Interviewer: The target is a PIN domain-containing protein from the Terrabacteria group.

Its sequence: MKILIDTNVVIDLISEREPFVEEAVRLFQKIEQGNLEGYIAATTITNIFYIIRKIEGRAVALEAIKQLLSGLRLCSVDRQTIETALSFDLIDFEDGIQLACATLSQLDGIVTRDREDFLNSPLPVYSPTELLNQLE

The starting binder: MGLVNKMLLRIFNAKMMRRVGKHIDLFERKFSKLEERIKKIEDAEEALRVLREFREKFLKEIQ

The predicted pose of the binder on its target:
């Protein structure tokens, strides 16, 4: 099962955001165990850097990026990705890029706490809890 | 040690280095024992709890 991990779920893990951090840890452990193939959009790396730098500082942000790259696969972001993202007309353009990456890479879905960010997704949108329940 | 526990440990270290200030030598001595303990933990939620307990105990010790 190939799943795009929403930026906010990654932030939950790195910043230890309660009550969400424990489900994020469980998701990443399922990826390690081979029960999921976890993906992020290539542009998510810069978003993680800016967000985590504000919360935890530059050194934490860079270390987090190194660790994510050891465990996750990247979806390419090229001209077609950007044009596809524009066609979704989502409120947050970065969410549009994530959806476009997942769609063009033919992933099985997206995991996010915020389903409203991915309205009219052509792919299934799971909460972390829903996805974990399907794997258990 | 699994990948998630390694990730948790590396990010934990980066967060602590920002906080320990002049106590870095003490932290580094205790961190090697913490690392060996985490290597023996399979469950990532347990690893997270162990890291949180260490952080709280260490920060109280250096106050």
């Amino acid at each position: 099962m190939k799943i795009l991990i929403d930026t906010n779920v990654v932030i939950d893990l790195i910043s230890e955001r309660e009550p969400f951090v424990e489900e994020a840890v469980r998701l990443f452990q399922k990826i390690e165990q081979g029960n999921l193939e976890g993906y992020i959009a290539a542009t998510t790396i810069t978003n993680i850097f800016y967000i985590i730098r504000k919360i935890e500082g530059r050194a934490v942000a860079l270390e987090a990026i190194k660790q994510l790259l050891s465990g996750l696969r990247l979806c390419s972001v090229d001209r077609q990705t950007i044009e596809t993202a524009l066609s979704f007309d989502l409120i947050d353009f970065e969410d549009g890029i994530q959806l476009a990456c997942a769609t063009l890479s033919q992933l099985d879905g997206i995991v996010t706490r915020d389903r409203e960010d991915f309205l009219n997704s052509p792919l299934p949108v799971y909460s972390p809890t829903e996805l974990l329940n399907q794997l258990e | 040690m699994g990948l998630v526990n390694k990730m948790l440990l590396r990010i934990f270290n980066a967060k602590m280095m920002r906080r320990v200030g002049k106590h870095i030598d003490l932290f580094e001595r205790k961190f090697s024992k913490l690392e060996e303990r985490i290597k023996k933990i399979e469950d990532a939620e347990e690893a997270l709890r162990v890291l949180r307990e260490f952080r709280e105990k260490f920060l109280k010790e250096i106050q």

All structures and binding outcomes here come from computation rather than measurement.

The first trial is K15W, in the binder's first helix. What happens?

Designer: It gives a poorer predicted binder. Lys15 forms a salt bridge with target Glu16, hydrogen-bonds to the backbone of target Ile14 and rests against target Glu56 and Val60. Tryptophan engages only Glu56, through packing and a hydrogen bond. New contacts elsewhere, including a salt bridge from binder Arg19 to target Glu56, apparently cannot make up for the lysine.

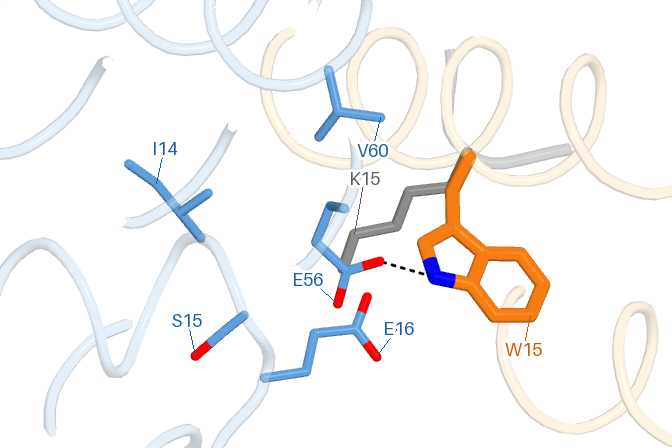
K15W is shown with the old side chain in gray, the new one in orange, and target Ile14, Ser15, Glu16, Glu56 and Val60 in blue. Only one of the repeated predictions is pictured each time, with dashes for its possible hydrogen bonds; the description keeps to bonds found in a majority of the models.

Interviewer: What about E45D, in the third helix?

Designer: The predicted binder is far poorer. Glu45 lies against target Arg26 and pairs with its charge, whereas the variant cannot be placed reliably on the target. Aspartate keeps the charge but is a carbon shorter, so reach may matter here.

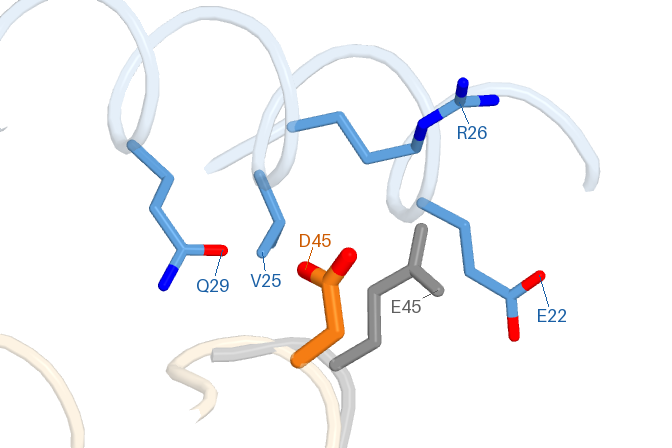
E45D is overlaid on the earlier design's pose, near target Glu22, Val25, Arg26 and Gln29.

Interviewer: And L8Y, in the first helix?

Designer: That is a much poorer predicted binder. Leu8 only grazes target Leu13 and Val25, yet with tyrosine the binding arrangement becomes uncertain. Such light contacts do not explain so large a change.

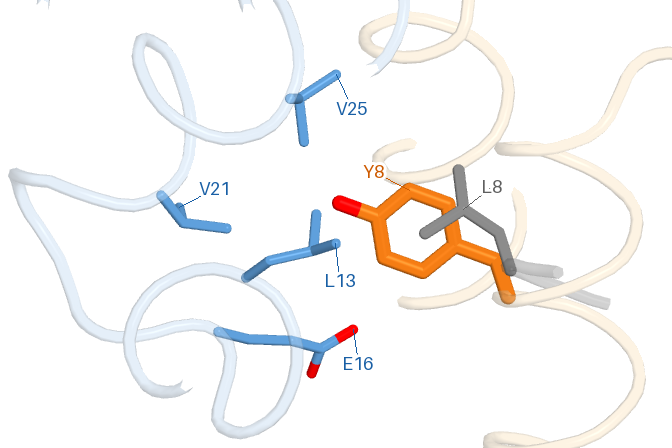
L8Y appears with target Leu13, Glu16, Val21 and Val25.

Interviewer: How does A44Y fare, in the third helix?

Designer: It makes a far poorer predicted binder. Ala44 sits against target Gln29. Tyrosine also covers target Glu22, Val25 and Arg26, hydrogen-bonding to the arginine. However, binder Glu42 loses its backbone hydrogen bond to target Gln29, and binder Val4 and Glu45 stop packing against target Glu32 and Arg26, respectively. The ring seems to gain its contacts at other residues' expense.

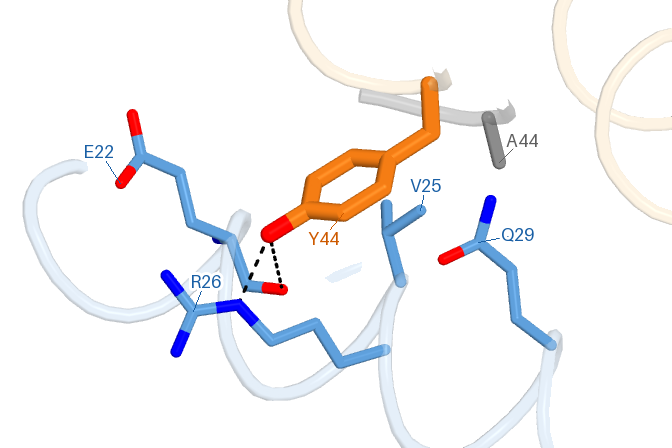
A44Y is drawn beside target Glu22, Val25, Arg26 and Gln29.

Interviewer: What does L3G do, early in the first helix?

Designer: It leaves a much poorer predicted binder. Leu3 leans on target Glu32 and hydrogen-bonds to it through the binder backbone. With glycine, no dependable complex emerges. Removing the side chain probably costs packing, and glycine may also loosen the helix.

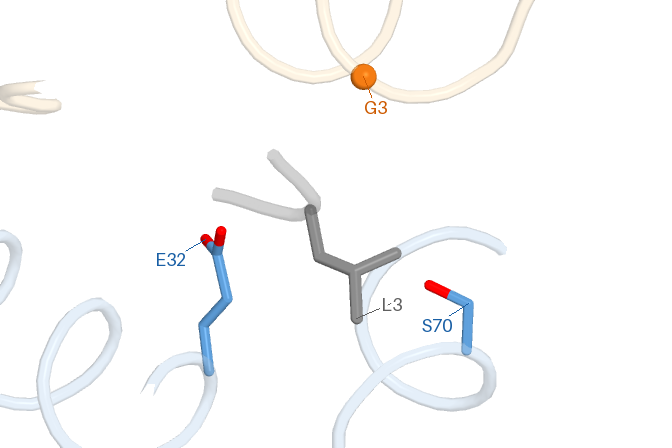
L3G is laid onto the earlier design's pose, with target Glu32 and Ser70.

Interviewer: And its neighbour, with V4H?

Designer: A far poorer predicted binder results. Val4 nestles against target Phe28, Gln29 and Glu32, and its backbone hydrogen-bonds to Glu32. Histidine merely brushes Gln29 and Glu32, suggesting that a compact nonpolar group suits this spot better than a polar ring.

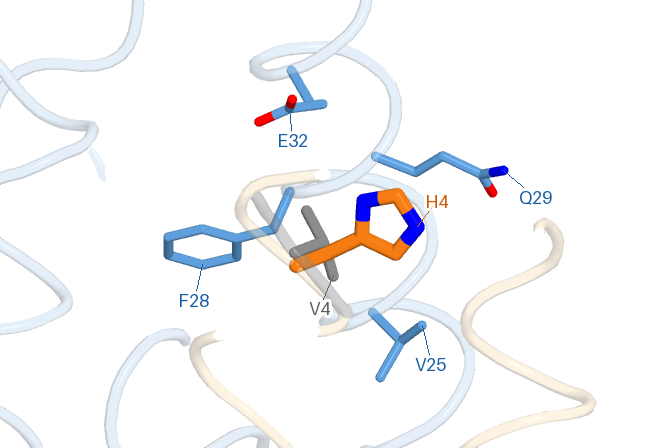
V4H is shown among target Val25, Phe28, Gln29 and Glu32.

Interviewer: What comes of L8S?

Designer: This too is a much poorer predicted binder. Leucine's faint contacts with target Leu13 and Val25 give way to an uncertain placement of the whole binder. Since both a large aromatic and a small polar residue fare badly, leucine's size and nonpolar character may support the binder's fold or fit.

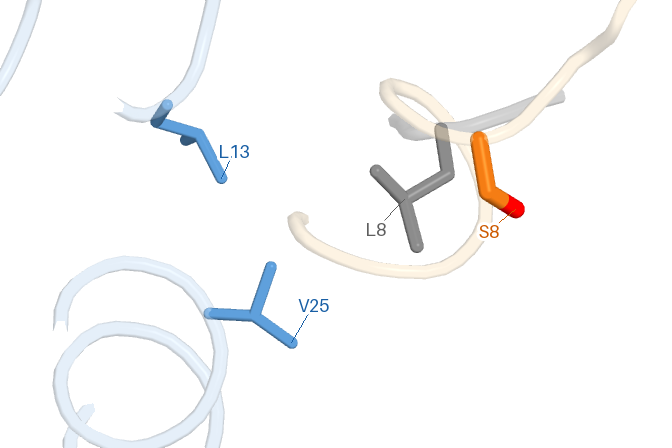
L8S appears beside target Leu13 and Val25.

Interviewer: How about M7F, also in the first helix?

Designer: As a predicted binder, it is far poorer. Met7 fits against target Phe28 and Gln67, while the variant has no convincing bound position. A flexible methionine can plausibly follow a surface that a rigid ring cannot.

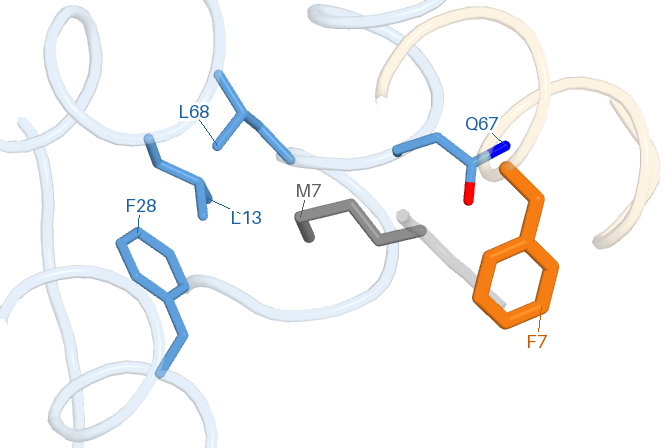
M7F is superimposed on the earlier design's pose, with target Leu13, Phe28, Gln67 and Leu68.

Interviewer: What happens one turn along, with I11V?

Designer: The design becomes a much poorer predicted binder. Ile11 contacts target Ile14 and Ala64, but valine retains only Ala64, and binder Ala14 loses its packing against target Glu63. The missing carbon may subtly change how the helix sits.

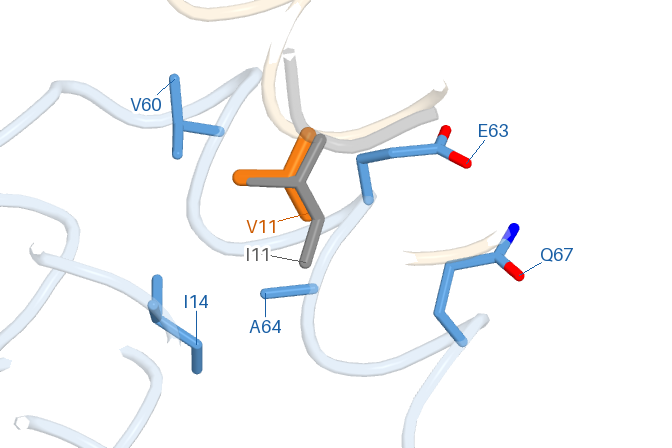
I11V is drawn with target Ile14, Val60, Glu63, Ala64 and Gln67.

Interviewer: And L51I, in the third helix?

Designer: It is a better predicted binder and becomes the reference, so Ile51 is carried forward. Neither leucine nor isoleucine touches the target consistently here, but binder Arg52 gains a hydrogen bond to the backbone of target Glu16. The benefit is presumably indirect, perhaps through altered packing within the binder.

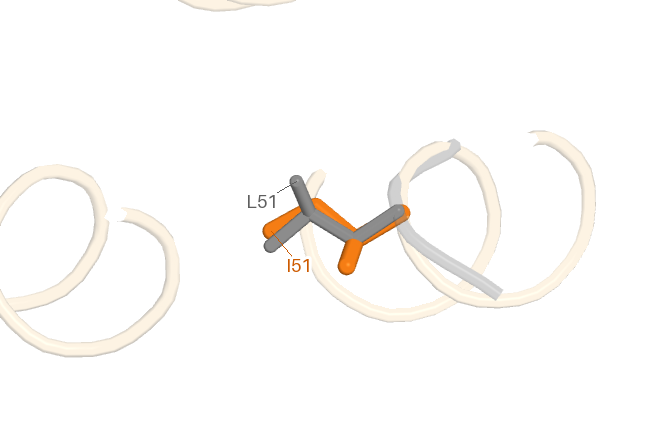
L51I is shown with no target residue close enough to draw.

Interviewer: What does R55Y do, further along that helix?

Designer: It yields a far poorer predicted binder than the reference. Arg55 makes a salt bridge with target Glu16, and with tyrosine the complex is no longer predicted with confidence. A neutral ring cannot supply that charge pairing, which is the likely problem.

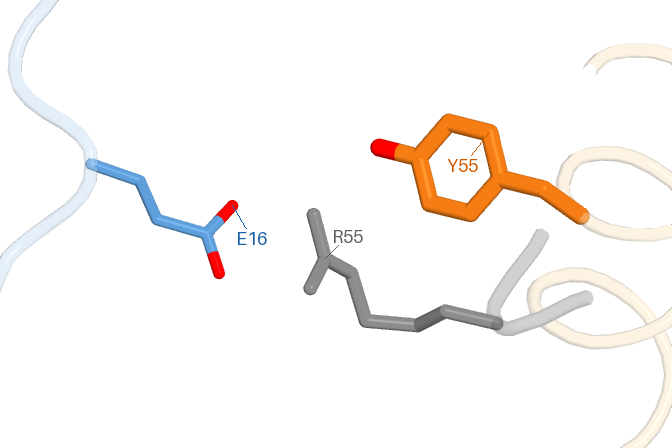
R55Y is overlaid on the earlier design's pose, beside target Glu16.

Interviewer: And R10H, in the first helix?

Designer: The predicted binder is about as good, and the reference stays. Arg10 lies along target Glu63 and Gln67, forming a salt bridge with the glutamate. Histidine keeps the packing without the bridge, while binder Met7 picks up target Leu68. This charge pair seems dispensable, or else the new contact offsets its loss.

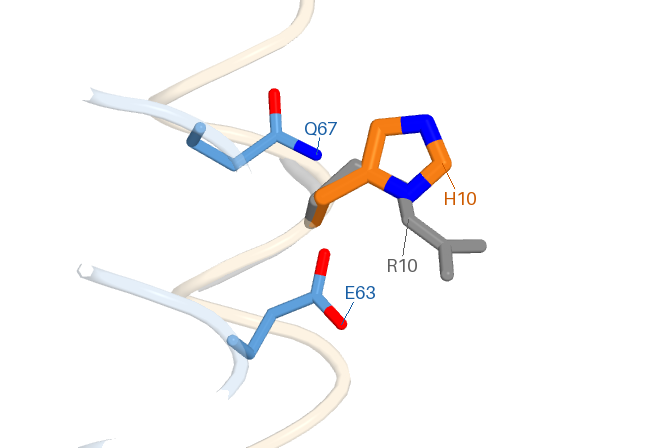
R10H appears with target Glu63 and Gln67.

Interviewer: How does E45P turn out?

Designer: It is a much poorer predicted binder. In the reference, Glu45 packs and pairs with target Arg26, despite the like charge of target Glu22 nearby. The proline variant has no reliable placement. Proline may disturb the helix, but together with E45D, this suggests that reaching Arg26 matters.

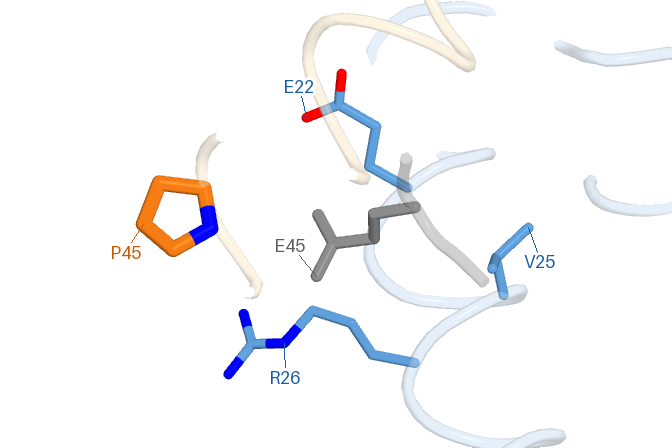
E45P is laid onto the earlier design's pose, near target Glu22, Val25 and Arg26.

Interviewer: What about R18H, in the first helix?

Designer: That replacement produces a far poorer predicted binder. Arg18 rests on target Glu56 and hydrogen-bonds to its backbone. With histidine, how the proteins meet is unclear. The shorter, mostly neutral side chain may be unable to make the same contacts.

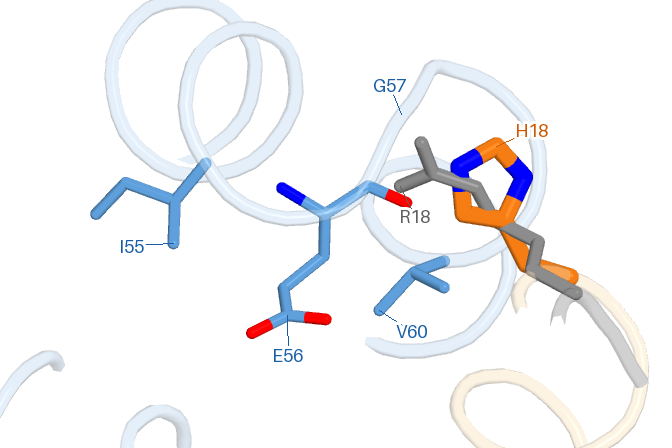
R18H is superimposed on the earlier design's pose, with target Ile55, Glu56, Gly57 and Val60.

Interviewer: And G2K, in the loop before the first helix?

Designer: The result is a much poorer predicted binder. Glycine and lysine both just skim target Glu32. Elsewhere, binder Arg10 loses its salt bridge with target Glu63, and binder Glu42 and Ala44 lose their backbone hydrogen bonds to target Gln29. The binder may shift, though the local contacts do not show why.

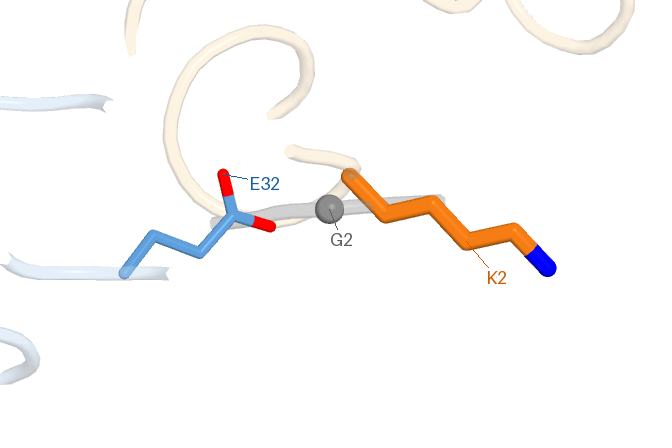
G2K is drawn beside target Glu32.

Interviewer: What comes of L3W?

Designer: A better predicted binder, so Trp3 joins Ile51 in the reference. Tryptophan keeps leucine's packing and backbone hydrogen bond with target Glu32, and extends over target Phe28, Ile31, Gly71 and Leu72. It also hydrogen-bonds to target Ser70 and the backbone of target Gln67. Binder Met7 gains target Leu68, while binder Arg10 loses its salt bridge with target Glu63. Considered alongside L3G, this suggests that filling this largely nonpolar patch helps.

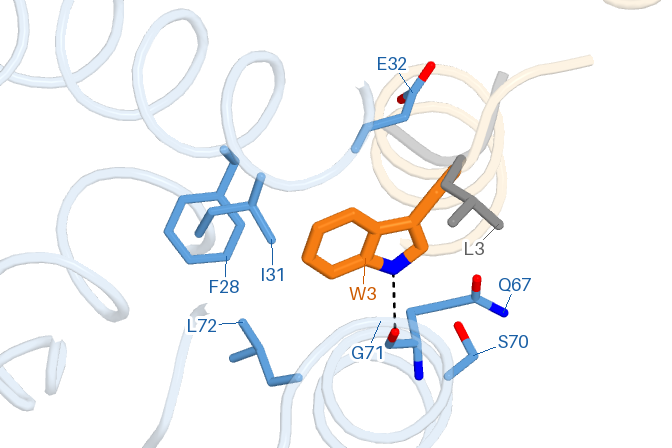
L3W is shown among target Phe28, Ile31, Glu32, Gln67, Ser70, Gly71 and Leu72.

Interviewer: How does A44S fare?

Designer: It gives a better predicted binder and is kept in the reference. Ala44 packs against target Gln29 and hydrogen-bonds to it through the binder backbone. Serine retains that bond and trades the packing for a side-chain hydrogen bond. Unlike tyrosine, it seems small enough to add a polar contact without disturbing others.

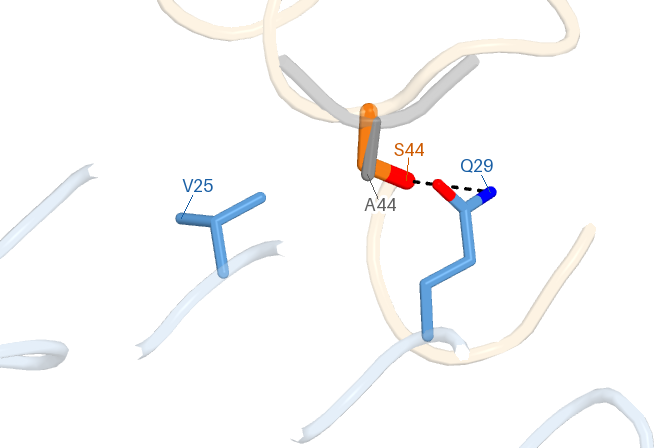
A44S appears with target Val25 and Gln29.

Interviewer: Which design is best overall?

Designer: The one combining L3W, A44S and L51I. It is a far better predicted binder than the start, and its interface is modelled with confidence.

Its sequence: MGWVNKMLLRIFNAKMMRRVGKHIDLFERKFSKLEERIKKIEDSEEALRVIREFREKFLKEIQ

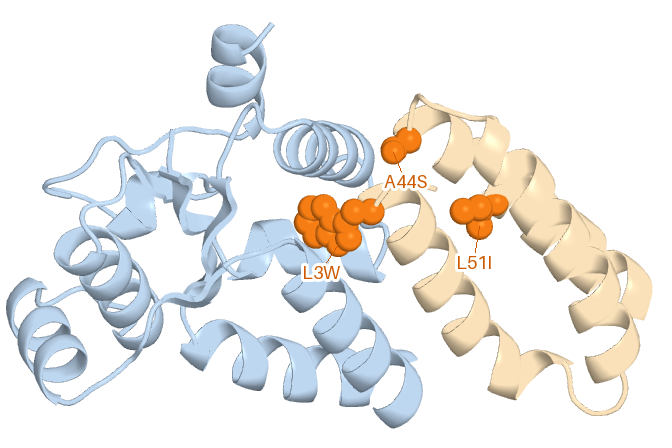
The whole final complex shows the target in pale blue, the binder in pale orange, and the side chains changed by L3W, A44S and L51I as orange spheres.

Interviewer: What does this target want from a binder?

Designer: The predictions favor a nonpolar face on the first helix. A large Trp3, compact Val4 and flexible Met7 gather around target Phe28, while binder Ile11 and Ala14 cover target Ala64 and Val60, respectively.

They also favor complementary charges: binder Lys15, Arg52 and Arg55 around target Glu16, with Arg52 also reaching target Glu18 and Glu22, and binder Glu45 facing target Arg26. Target Gln29 takes hydrogen bonds from the binder's small Ser44 and its Glu42 backbone.

Some preferences go beyond the visible contacts. Binder Gly2, Leu8 and Ile51 are favored despite little or no contact, and Arg18 is preferred to histidine, although it is not among the final interface contacts. Binder position 10 tolerates histidine.

The predictions argue against aromatic replacements at binder positions 4, 7, 8, 15, 44 and 55, against shortening the side chains at 3, 8, 11 and 45, and against proline at 45.